The target is a CARD domain-containing protein from Astyanax mexicanus.

Target sequence: MCEPCLRSLRQRRVSLVDKLERHIDSLVDLLVAKNVFTRDDREEILYEKGPRGKVRKVLDILECKGEEAARIFISASSQLKESDSKTIDQAPKQTTGGLTK

Starting nanobody, numbered sequentially along the chain: QVQLAETGGGLVQPGGARTLSCAASESLSSLVEVGWYRQAPGKPRELVAEIFSNGFARYGDSLKGRFTISRDNAANTVNLQMNNLAPEDTALYYCNAERFAGSRLLSYWGQGTQVTVSS

Co-folded model of the target and the binder:
């Protein structure tokens, strides 16, 4: 009832994996630097074989850390402006100059 | 390259108040967090307060609610209001900011401003 940030993370889990996989290493660096995650948490995440698995592990650990940790995570993740995960996955411009102004 | 400039230090009497200000060379909206740290002679640097991009603030354990961190987006500064100052608050106070750059986290520090509390 009283954990809106954790609830939001649970509800958005699938989309968060897609959005954050290319940024997960820097997010983990921040969470460790801010003492939200321990060194042991970082090692557990690094054991994951790929970035999508790392995001899932991060979300699982946040469940154990509580609402304040989730709030910090949500704030930090909202500052990710560049993503190779293609926030707009568009085909190249089609047709030769079929684009008129 | 974020440059941080601290102002507001100086000599203050016990029980007094002081506001420190950290001006950033880039918009605060591009920073994941901005914080104040302090280092007294012979002691490790410690967190005083930090504020995240969503406005969430955290404070160091020893401060007893005497300090308040806030953002001034119009001035592009992060301010630390310090009340009821005591000699143990004497320290060099540093501004810190962090931002994401692709897959990296970049950290920036100011040069510090001295606060000295003496009777």
């Amino acid at each position: 009832m009283c954990e809106p940030c954790l609830r939001s993370l649970r509800q958005r889990r699938v989309s968060l994996v897609d959005k954050l996989e290319r940024h997960i290493d820097s997010l983990v660096d921040l969470l460790v630097a801010k003492n939200v995650f321990t060194r042991d948490d970082r090692e557990e995440i690094l054991y994951e074989k790929g970035p999508r698995g790392k995001v899932r592990k991060v979300l699982d650990i946040l469940e154990c850390k509580g609402e304040e940790a989730a709030r910090i995570f949500i704030s930090a993740s909202s500052q990710l402006k560049e993503s190779d995960s293609k926030t707009i996955d568009q085909a190249p411009k089609q047709t030769t100059g079929g684009l008129t102004k | 390259q974020v440059q941080l400039a601290e102002t507001g230090g100086g000599l203050v009497q016990p029980g007094g108040a002081r506001t420190l200000s950290c001006a950033a060379s880039e918009s605060l909206s591009s920073l994941v967090e901005v914080g104040w740290y302090r280092q007294a002679p012979g002691k490790p640097r410690e967190l005083v307060a930090e504020i995240f991009s969503n406005g969430f603030a955290r404070y160091g354990d020893s401060l007893k609610g005497r300090f308040t961190i806030s953002r001034d987006n119009a001035a592009n500064t992060v301010n630390l209001q310090m009340n009821n100052l005591a000699p143990e608050d004497t320290a060099l106070y540093y501004c810190n900011a962090e931002r994401f750059a692709g897959s990296r986290l970049l950290s920036y520090w100011g040069q510090g401003t001295q606060v000295t509390v003496s009777s």

All structures and outcomes here come from computational prediction, and real binding may differ.

## Trial 1

What does G102R in the binder's CDR3 do? Predicted binding is unchanged. Gly102 only grazes target His23 and Ser26, and arginine finds no steady partner, although the backbone of binder Ser29 gains a hydrogen bond to target Gln79. The starting design remains the parent, the best design so far.

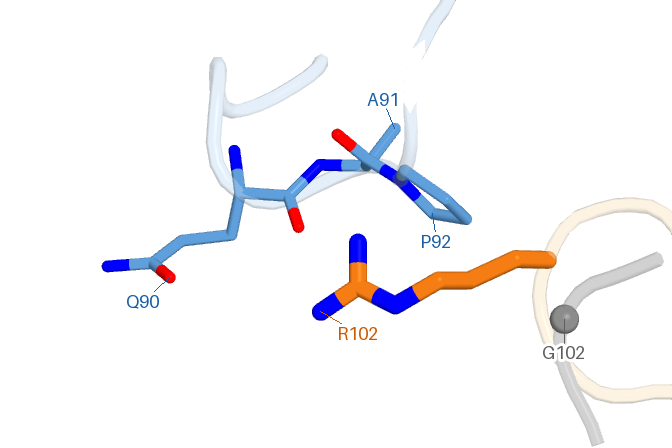
G102R near target Gln90, Ala91 and Pro92, with the old side chain gray, the new one orange and target residues blue. The close-ups each come from a single predicted structure, whose polar contacts are dashed; the text follows the consensus of the predictions, so the two can differ.

## Trial 2

How do S30I in CDR1 and S103G in CDR3 fare together? They are expected to help, and both carry forward. Position 30 brushes target Gln79 before and after, and position 103 stays marginal near target Ser26. Binder Phe52 gains packing on target Lys34, but the contacts do not reveal which mutation matters.

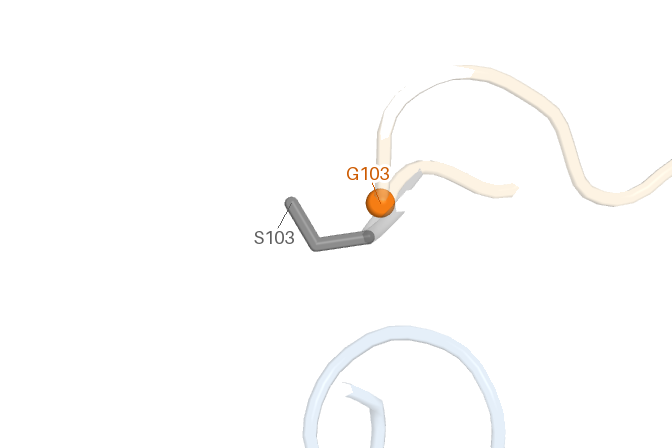
S103G, with the old binder laid onto the new pose.

## Trial 3

What follows from F52Q and F56E in CDR2? The modelled interaction gets much weaker, with no reliable placement of the binder, so the parent stays. Phe52 packed on target Lys34 and Ile72, and Phe56 on target Glu68, Arg71 and Ile72. Two polar replacements probably strip the nonpolar cover from Ile72, though their effects cannot be separated.

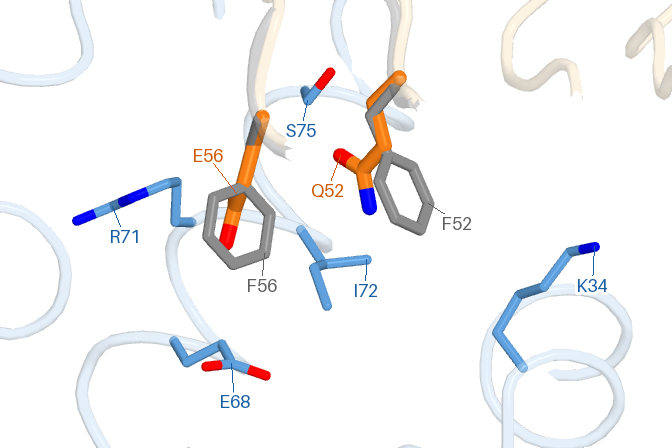
F52Q and F56E laid onto the parent's pose, beside target Lys34, Glu68, Arg71, Ile72 and Ser75.

## Trial 4

What about E98Y in CDR3? Predicted binding is greatly improved, and this becomes the parent. Glu98 packed on target Leu30 and Lys34 and formed a salt bridge with the lysine. Tyrosine gives up the bridge but keeps both packing partners. Its ring likely suits the leucine and the lysine's hydrocarbon stem better than a carboxylate does.

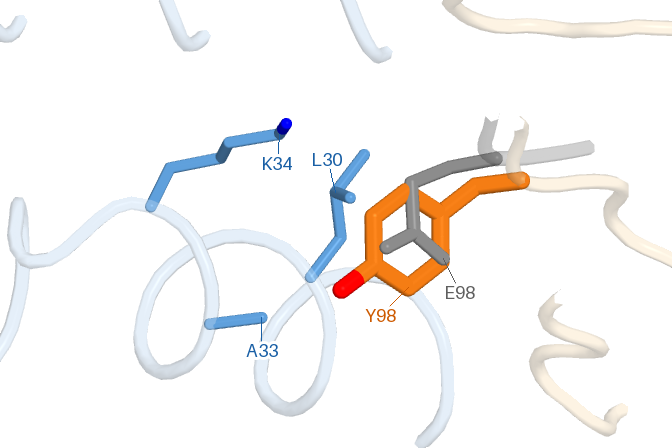
E98Y beside target Leu30, Ala33 and Lys34.

## Trial 5

Do S29N in CDR1 and F56L in CDR2 make a difference? The pair is predicted to be harmless, without displacing the parent. Asn29 lacks the backbone hydrogen bond that Ser29 made to target Gln79. Leu56 loses target Ser75 but still packs on Arg71 and Ile72, suggesting that a smaller hydrophobic side chain can serve here.

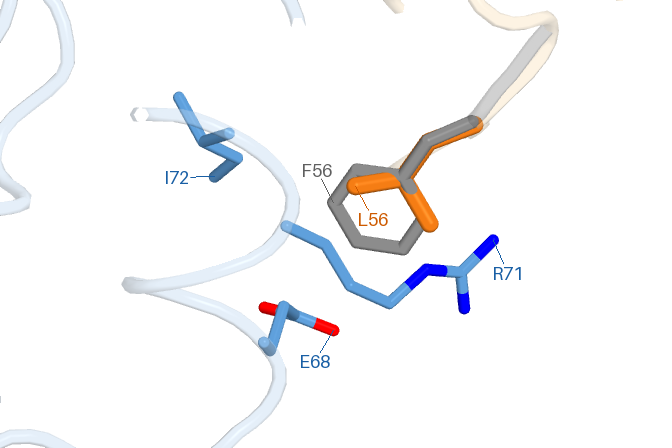
F56L near target Glu68, Arg71 and Ile72, with the old binder laid onto the new pose.

## Trial 6

What happens with Y98R in CDR3? It is expected to hurt badly and is dropped. Tyr98 lay against target Leu30 and Lys34, whereas the arginine variant cannot be docked with confidence. Losing the ring while putting a positive charge beside the lysine is a plausible cause.

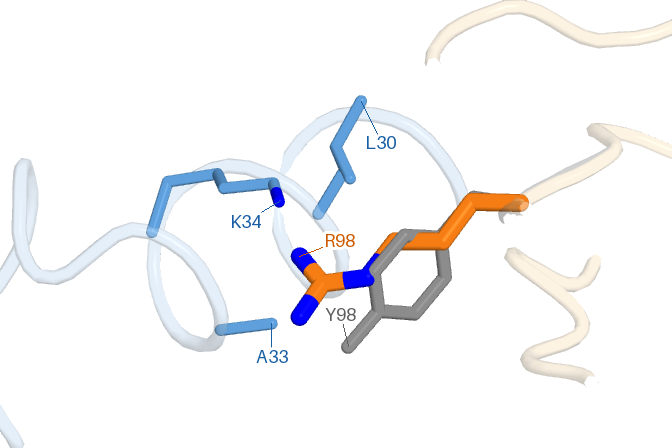
Y98R laid onto the parent's pose, beside target Leu30, Ala33 and Lys34.

## Trial 7

How does V32Y in CDR1 fare? Predicted binding is sharply reduced, so valine stays. Val32 nestles against target Leu30 and Ala76, while tyrosine instead lies on target Gln79 and Leu80. The ring seems too large for the spot that valine fills.

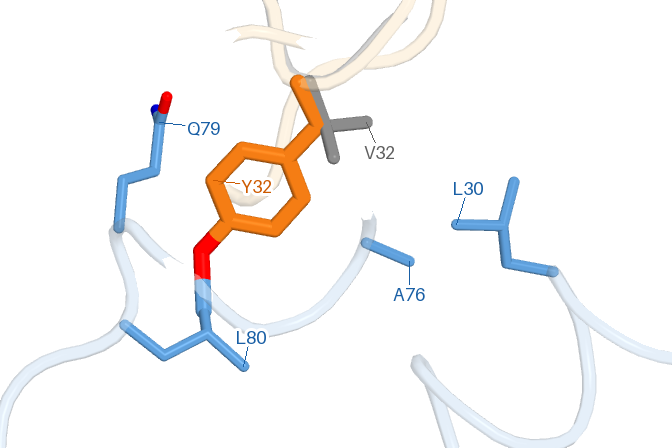
V32Y among target Leu30, Ala76, Gln79 and Leu80.

## Trial 8

Does L31I in CDR1 matter? The modelled interaction holds steady, and the parent is retained. Leu31 hydrogen-bonds to target Gln79 through its backbone, while Ile31 makes only glancing contact. That bond appears dispensable.

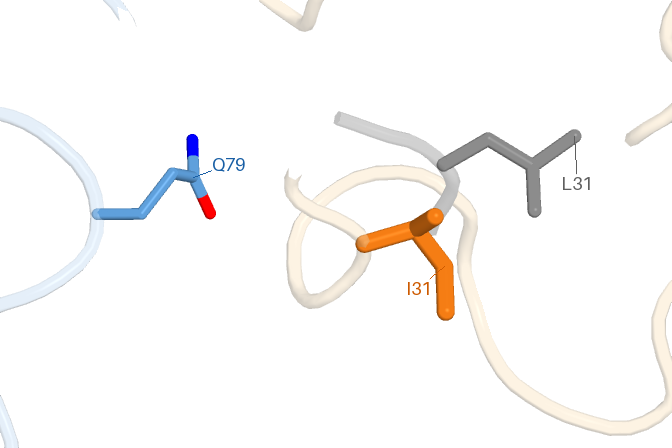
L31I beside target Gln79.

## Trial 9

What do E33V in CDR1 and N54D in CDR2 do? They are predicted to be helpful, and both join the parent. Val33 gives up Glu33's packing and salt bridge with target Lys34, and only skims Leu30 and Lys34. Asp54 keeps asparagine's hydrogen bond and packing with target Ser75 and adds a salt bridge to target Arg71. That charge pair may explain the gain, but neither mutation is tested alone.

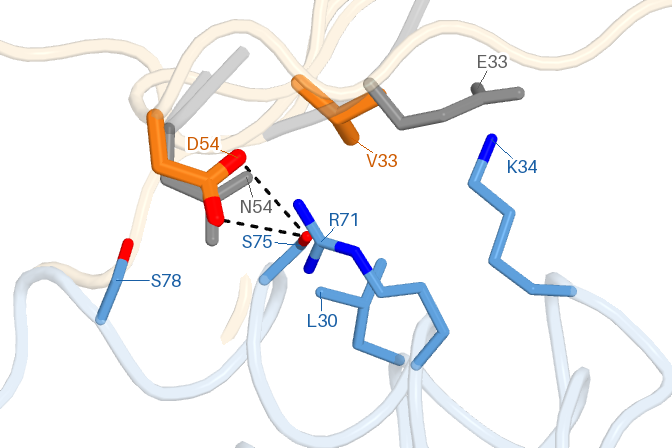
E33V and N54D with target Leu30, Lys34, Arg71, Ser75 and Ser78.

## Trial 10

What comes of L31N in CDR1 with A101L in CDR3? Predicted binding is unchanged, and neither is kept. Asn31 loses the backbone hydrogen bond to target Gln79, and position 101 has no lasting target contact as alanine or leucine. Both side chains seem peripheral.

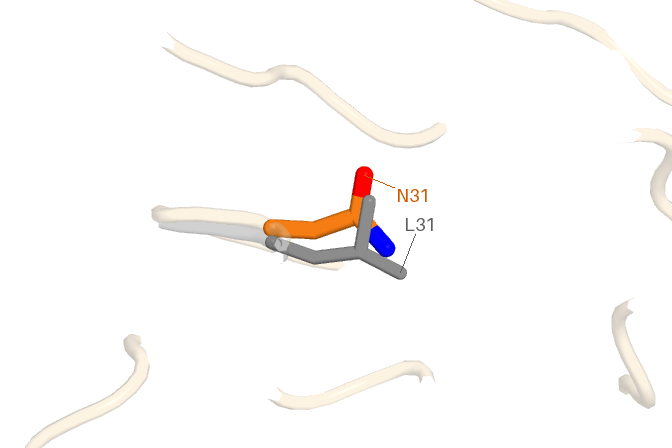
A close-up of L31N.

## Trial 11

How do F56W in CDR2 and L105Y in CDR3 fare? They are predicted to be very harmful, leaving no trustworthy pose, and are discarded. Phe56 rested on target Arg71, Ile72 and Ser75, and Leu105 on target Asp29 and Leu30. Either larger side chain could crowd its site.

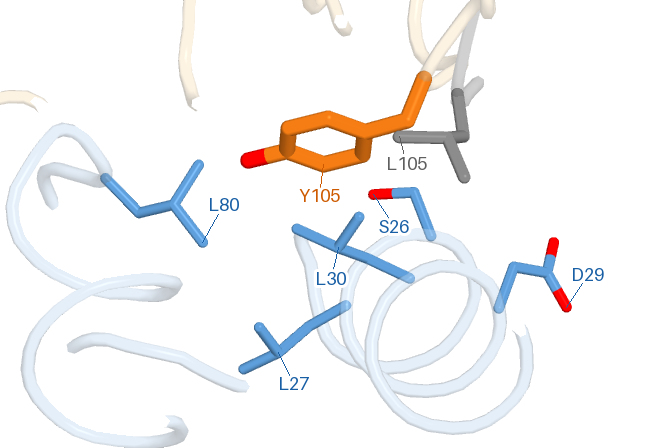
L105Y laid onto the parent's pose, near target Ser26, Leu27, Asp29, Leu30 and Leu80.

## Trial 12

What is the effect of D54H in CDR2 with L106V in CDR3? The modelled interaction gets weaker, so the parent stands. His54 packs on and hydrogen-bonds with target Ser75 and Ser78 but lacks aspartate's salt bridge to Arg71. Position 106 has no steady target contact either way, making the lost bridge the likelier cause, though neighboring contacts also rearrange.

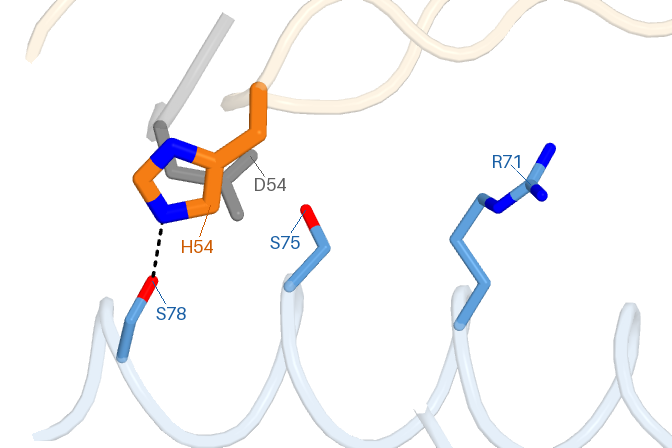
D54H beside target Arg71, Ser75 and Ser78.

## Trial 13

Does R104K in CDR3 change anything? It is predicted to be harmless but is not adopted. Both side chains are positive and scarcely reach target Ser26, so there is little interaction to alter.

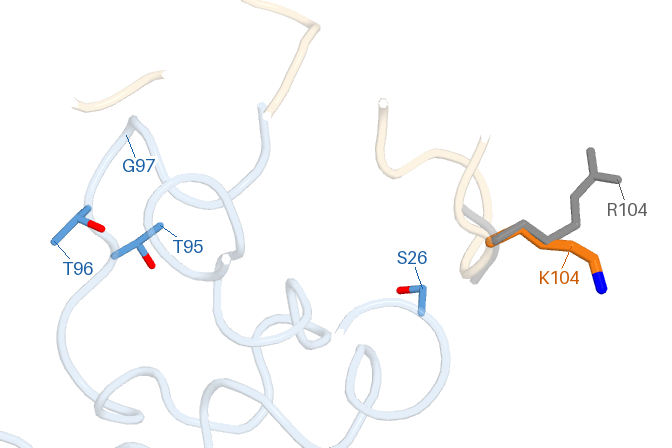
R104K near target Ser26, Thr95, Thr96 and Gly97.

## Trial 14

What about D54Q in CDR2 with L105F in CDR3? The pair is expected to hurt and is set aside. Gln54 still packs on target Ser75 but loses both the hydrogen bond to it and the Arg71 salt bridge. Phe105 leaves target Asp29 and spreads over Ser26, Leu27, Leu30, Ala76 and Leu80, while binder Phe100 loses target Ser26. The wider packing may fail to repay the lost polar contacts, or may itself disturb CDR3.

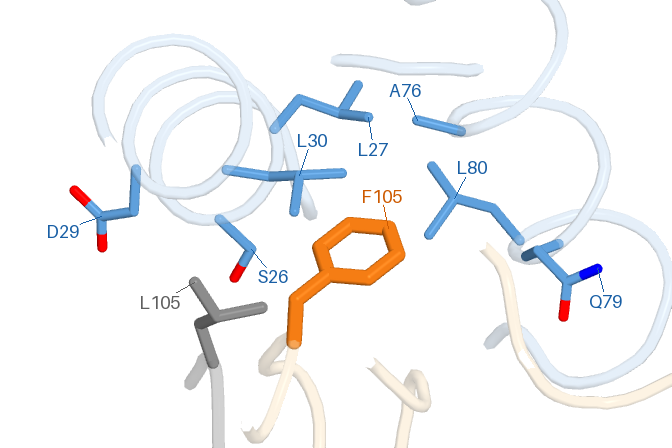
L105F among target Ser26, Leu27, Asp29, Leu30, Ala76, Gln79 and Leu80.

## Trial 15

What happens when CDR3 takes Y98L and L105H? Predicted binding is greatly reduced, the binder's position becomes uncertain, and the parent remains. Tyr98 covered target Leu30, Ala33 and Lys34, and Leu105 met target Asp29 and Leu30. A smaller residue at 98 and a more polar one at 105 could each leave Leu30 poorly covered.

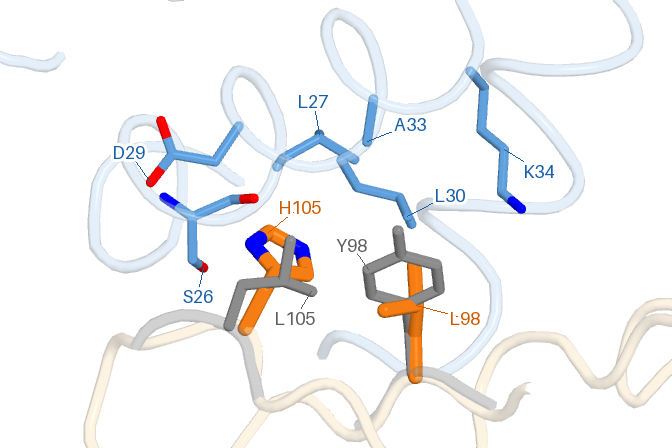
Y98L and L105H laid onto the parent's pose, near target Ser26, Leu27, Asp29, Leu30, Ala33 and Lys34.

## Trial 16

How do L31F in CDR1 and S53V in CDR2 compare with the parent? The modelled interaction is about as strong, and the parent is kept. Phe31 loses the backbone hydrogen bond to target Gln79. Val53 still packs on that glutamine but cannot make serine's hydrogen bond to target Ser78. Neither bond looks essential.

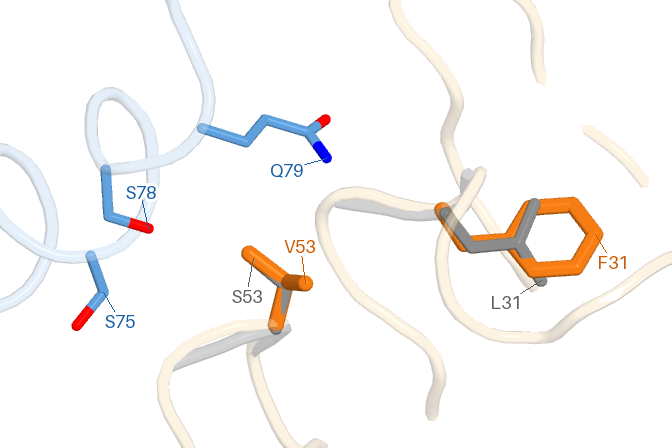
L31F and S53V near target Ser75, Ser78 and Gln79.

## Trial 17

What does F52L in CDR2 do? It is predicted to be harmful, so phenylalanine stays. Phe52 packs on target Ser75 and Ala76, whereas leucine sits on Ile72 and Ser75. The pose shifts, with binder Phe56 trading target Ser75 for Glu68. The ring probably helps seat CDR2 against this helix.

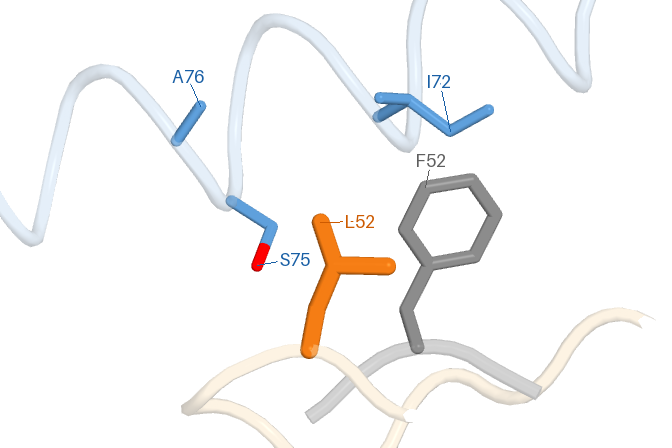
F52L beside target Ile72, Ser75 and Ala76.

## Trial 18

What results from D54G in CDR2 and Y98W in CDR3? Predicted binding is reduced, and neither carries forward. Trp98 packs on target Leu30, Ala33 and Lys34, as tyrosine did. Gly54 hydrogen-bonds to target Ser75 through its backbone but has no side chain to pair with Arg71. The missing salt bridge is again a likely cause, although tryptophan may contribute.

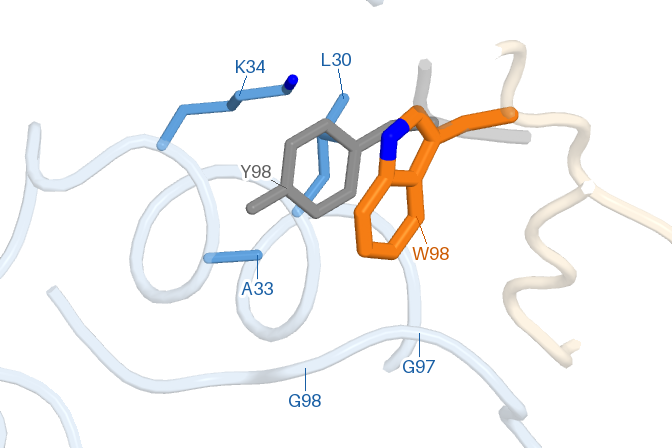
Y98W near target Leu30, Ala33, Lys34, Gly97 and Gly98.

## What the target wants

The best design comes from trial 9. It carries S30I, E33V, N54D, E98Y and S103G, and its predicted binding is far better than the starting nanobody's.

Final sequence: QVQLAETGGGLVQPGGARTLSCAASESLSILVVVGWYRQAPGKPRELVAEIFSDGFARYGDSLKGRFTISRDNAANTVNLQMNNLAPEDTALYYCNAYRFAGGRLLSYWGQGTQVTVSS

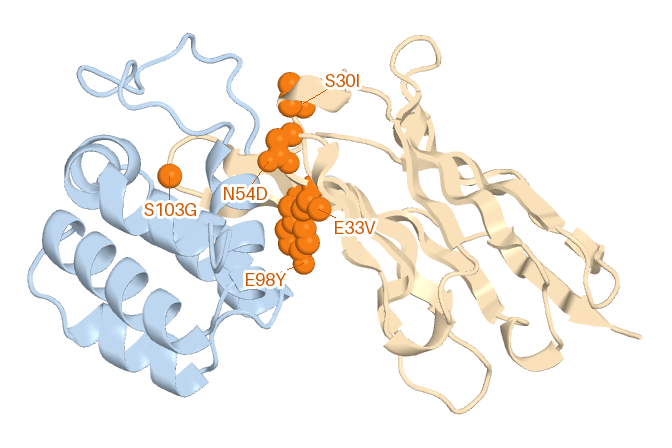
The final complex, with the target pale blue, the binder pale orange and side chains that differ from the start as orange spheres.

The predictions favor nonpolar cover around target Leu30, from tyrosine at binder position 98, compact valine at 32 and leucine at 105. Binder Phe100, never varied, extends that cover to target Leu27 and Leu80. Target Lys34 takes packing from binder Tyr98 while keeping a salt bridge with binder Glu50 and a hydrogen bond with framework Tyr37.

Along the target helix bearing Arg71, Ile72 and Ser75, they favor phenylalanine at binder position 52, phenylalanine or leucine at 56, and aspartate at 54 to pair with the arginine. The evidence for positions 54, 56 and 105 comes only from paired mutations. Binder positions 29, 31, 53, 101, 102 and 104 tolerate the substitutions tried.

The predictions argue against arginine at 98, a bulky ring at 32 and leucine at 52. Less directly, they discourage making 52 and 56 polar, removing the negative charge at 54, or placing a ring at 105.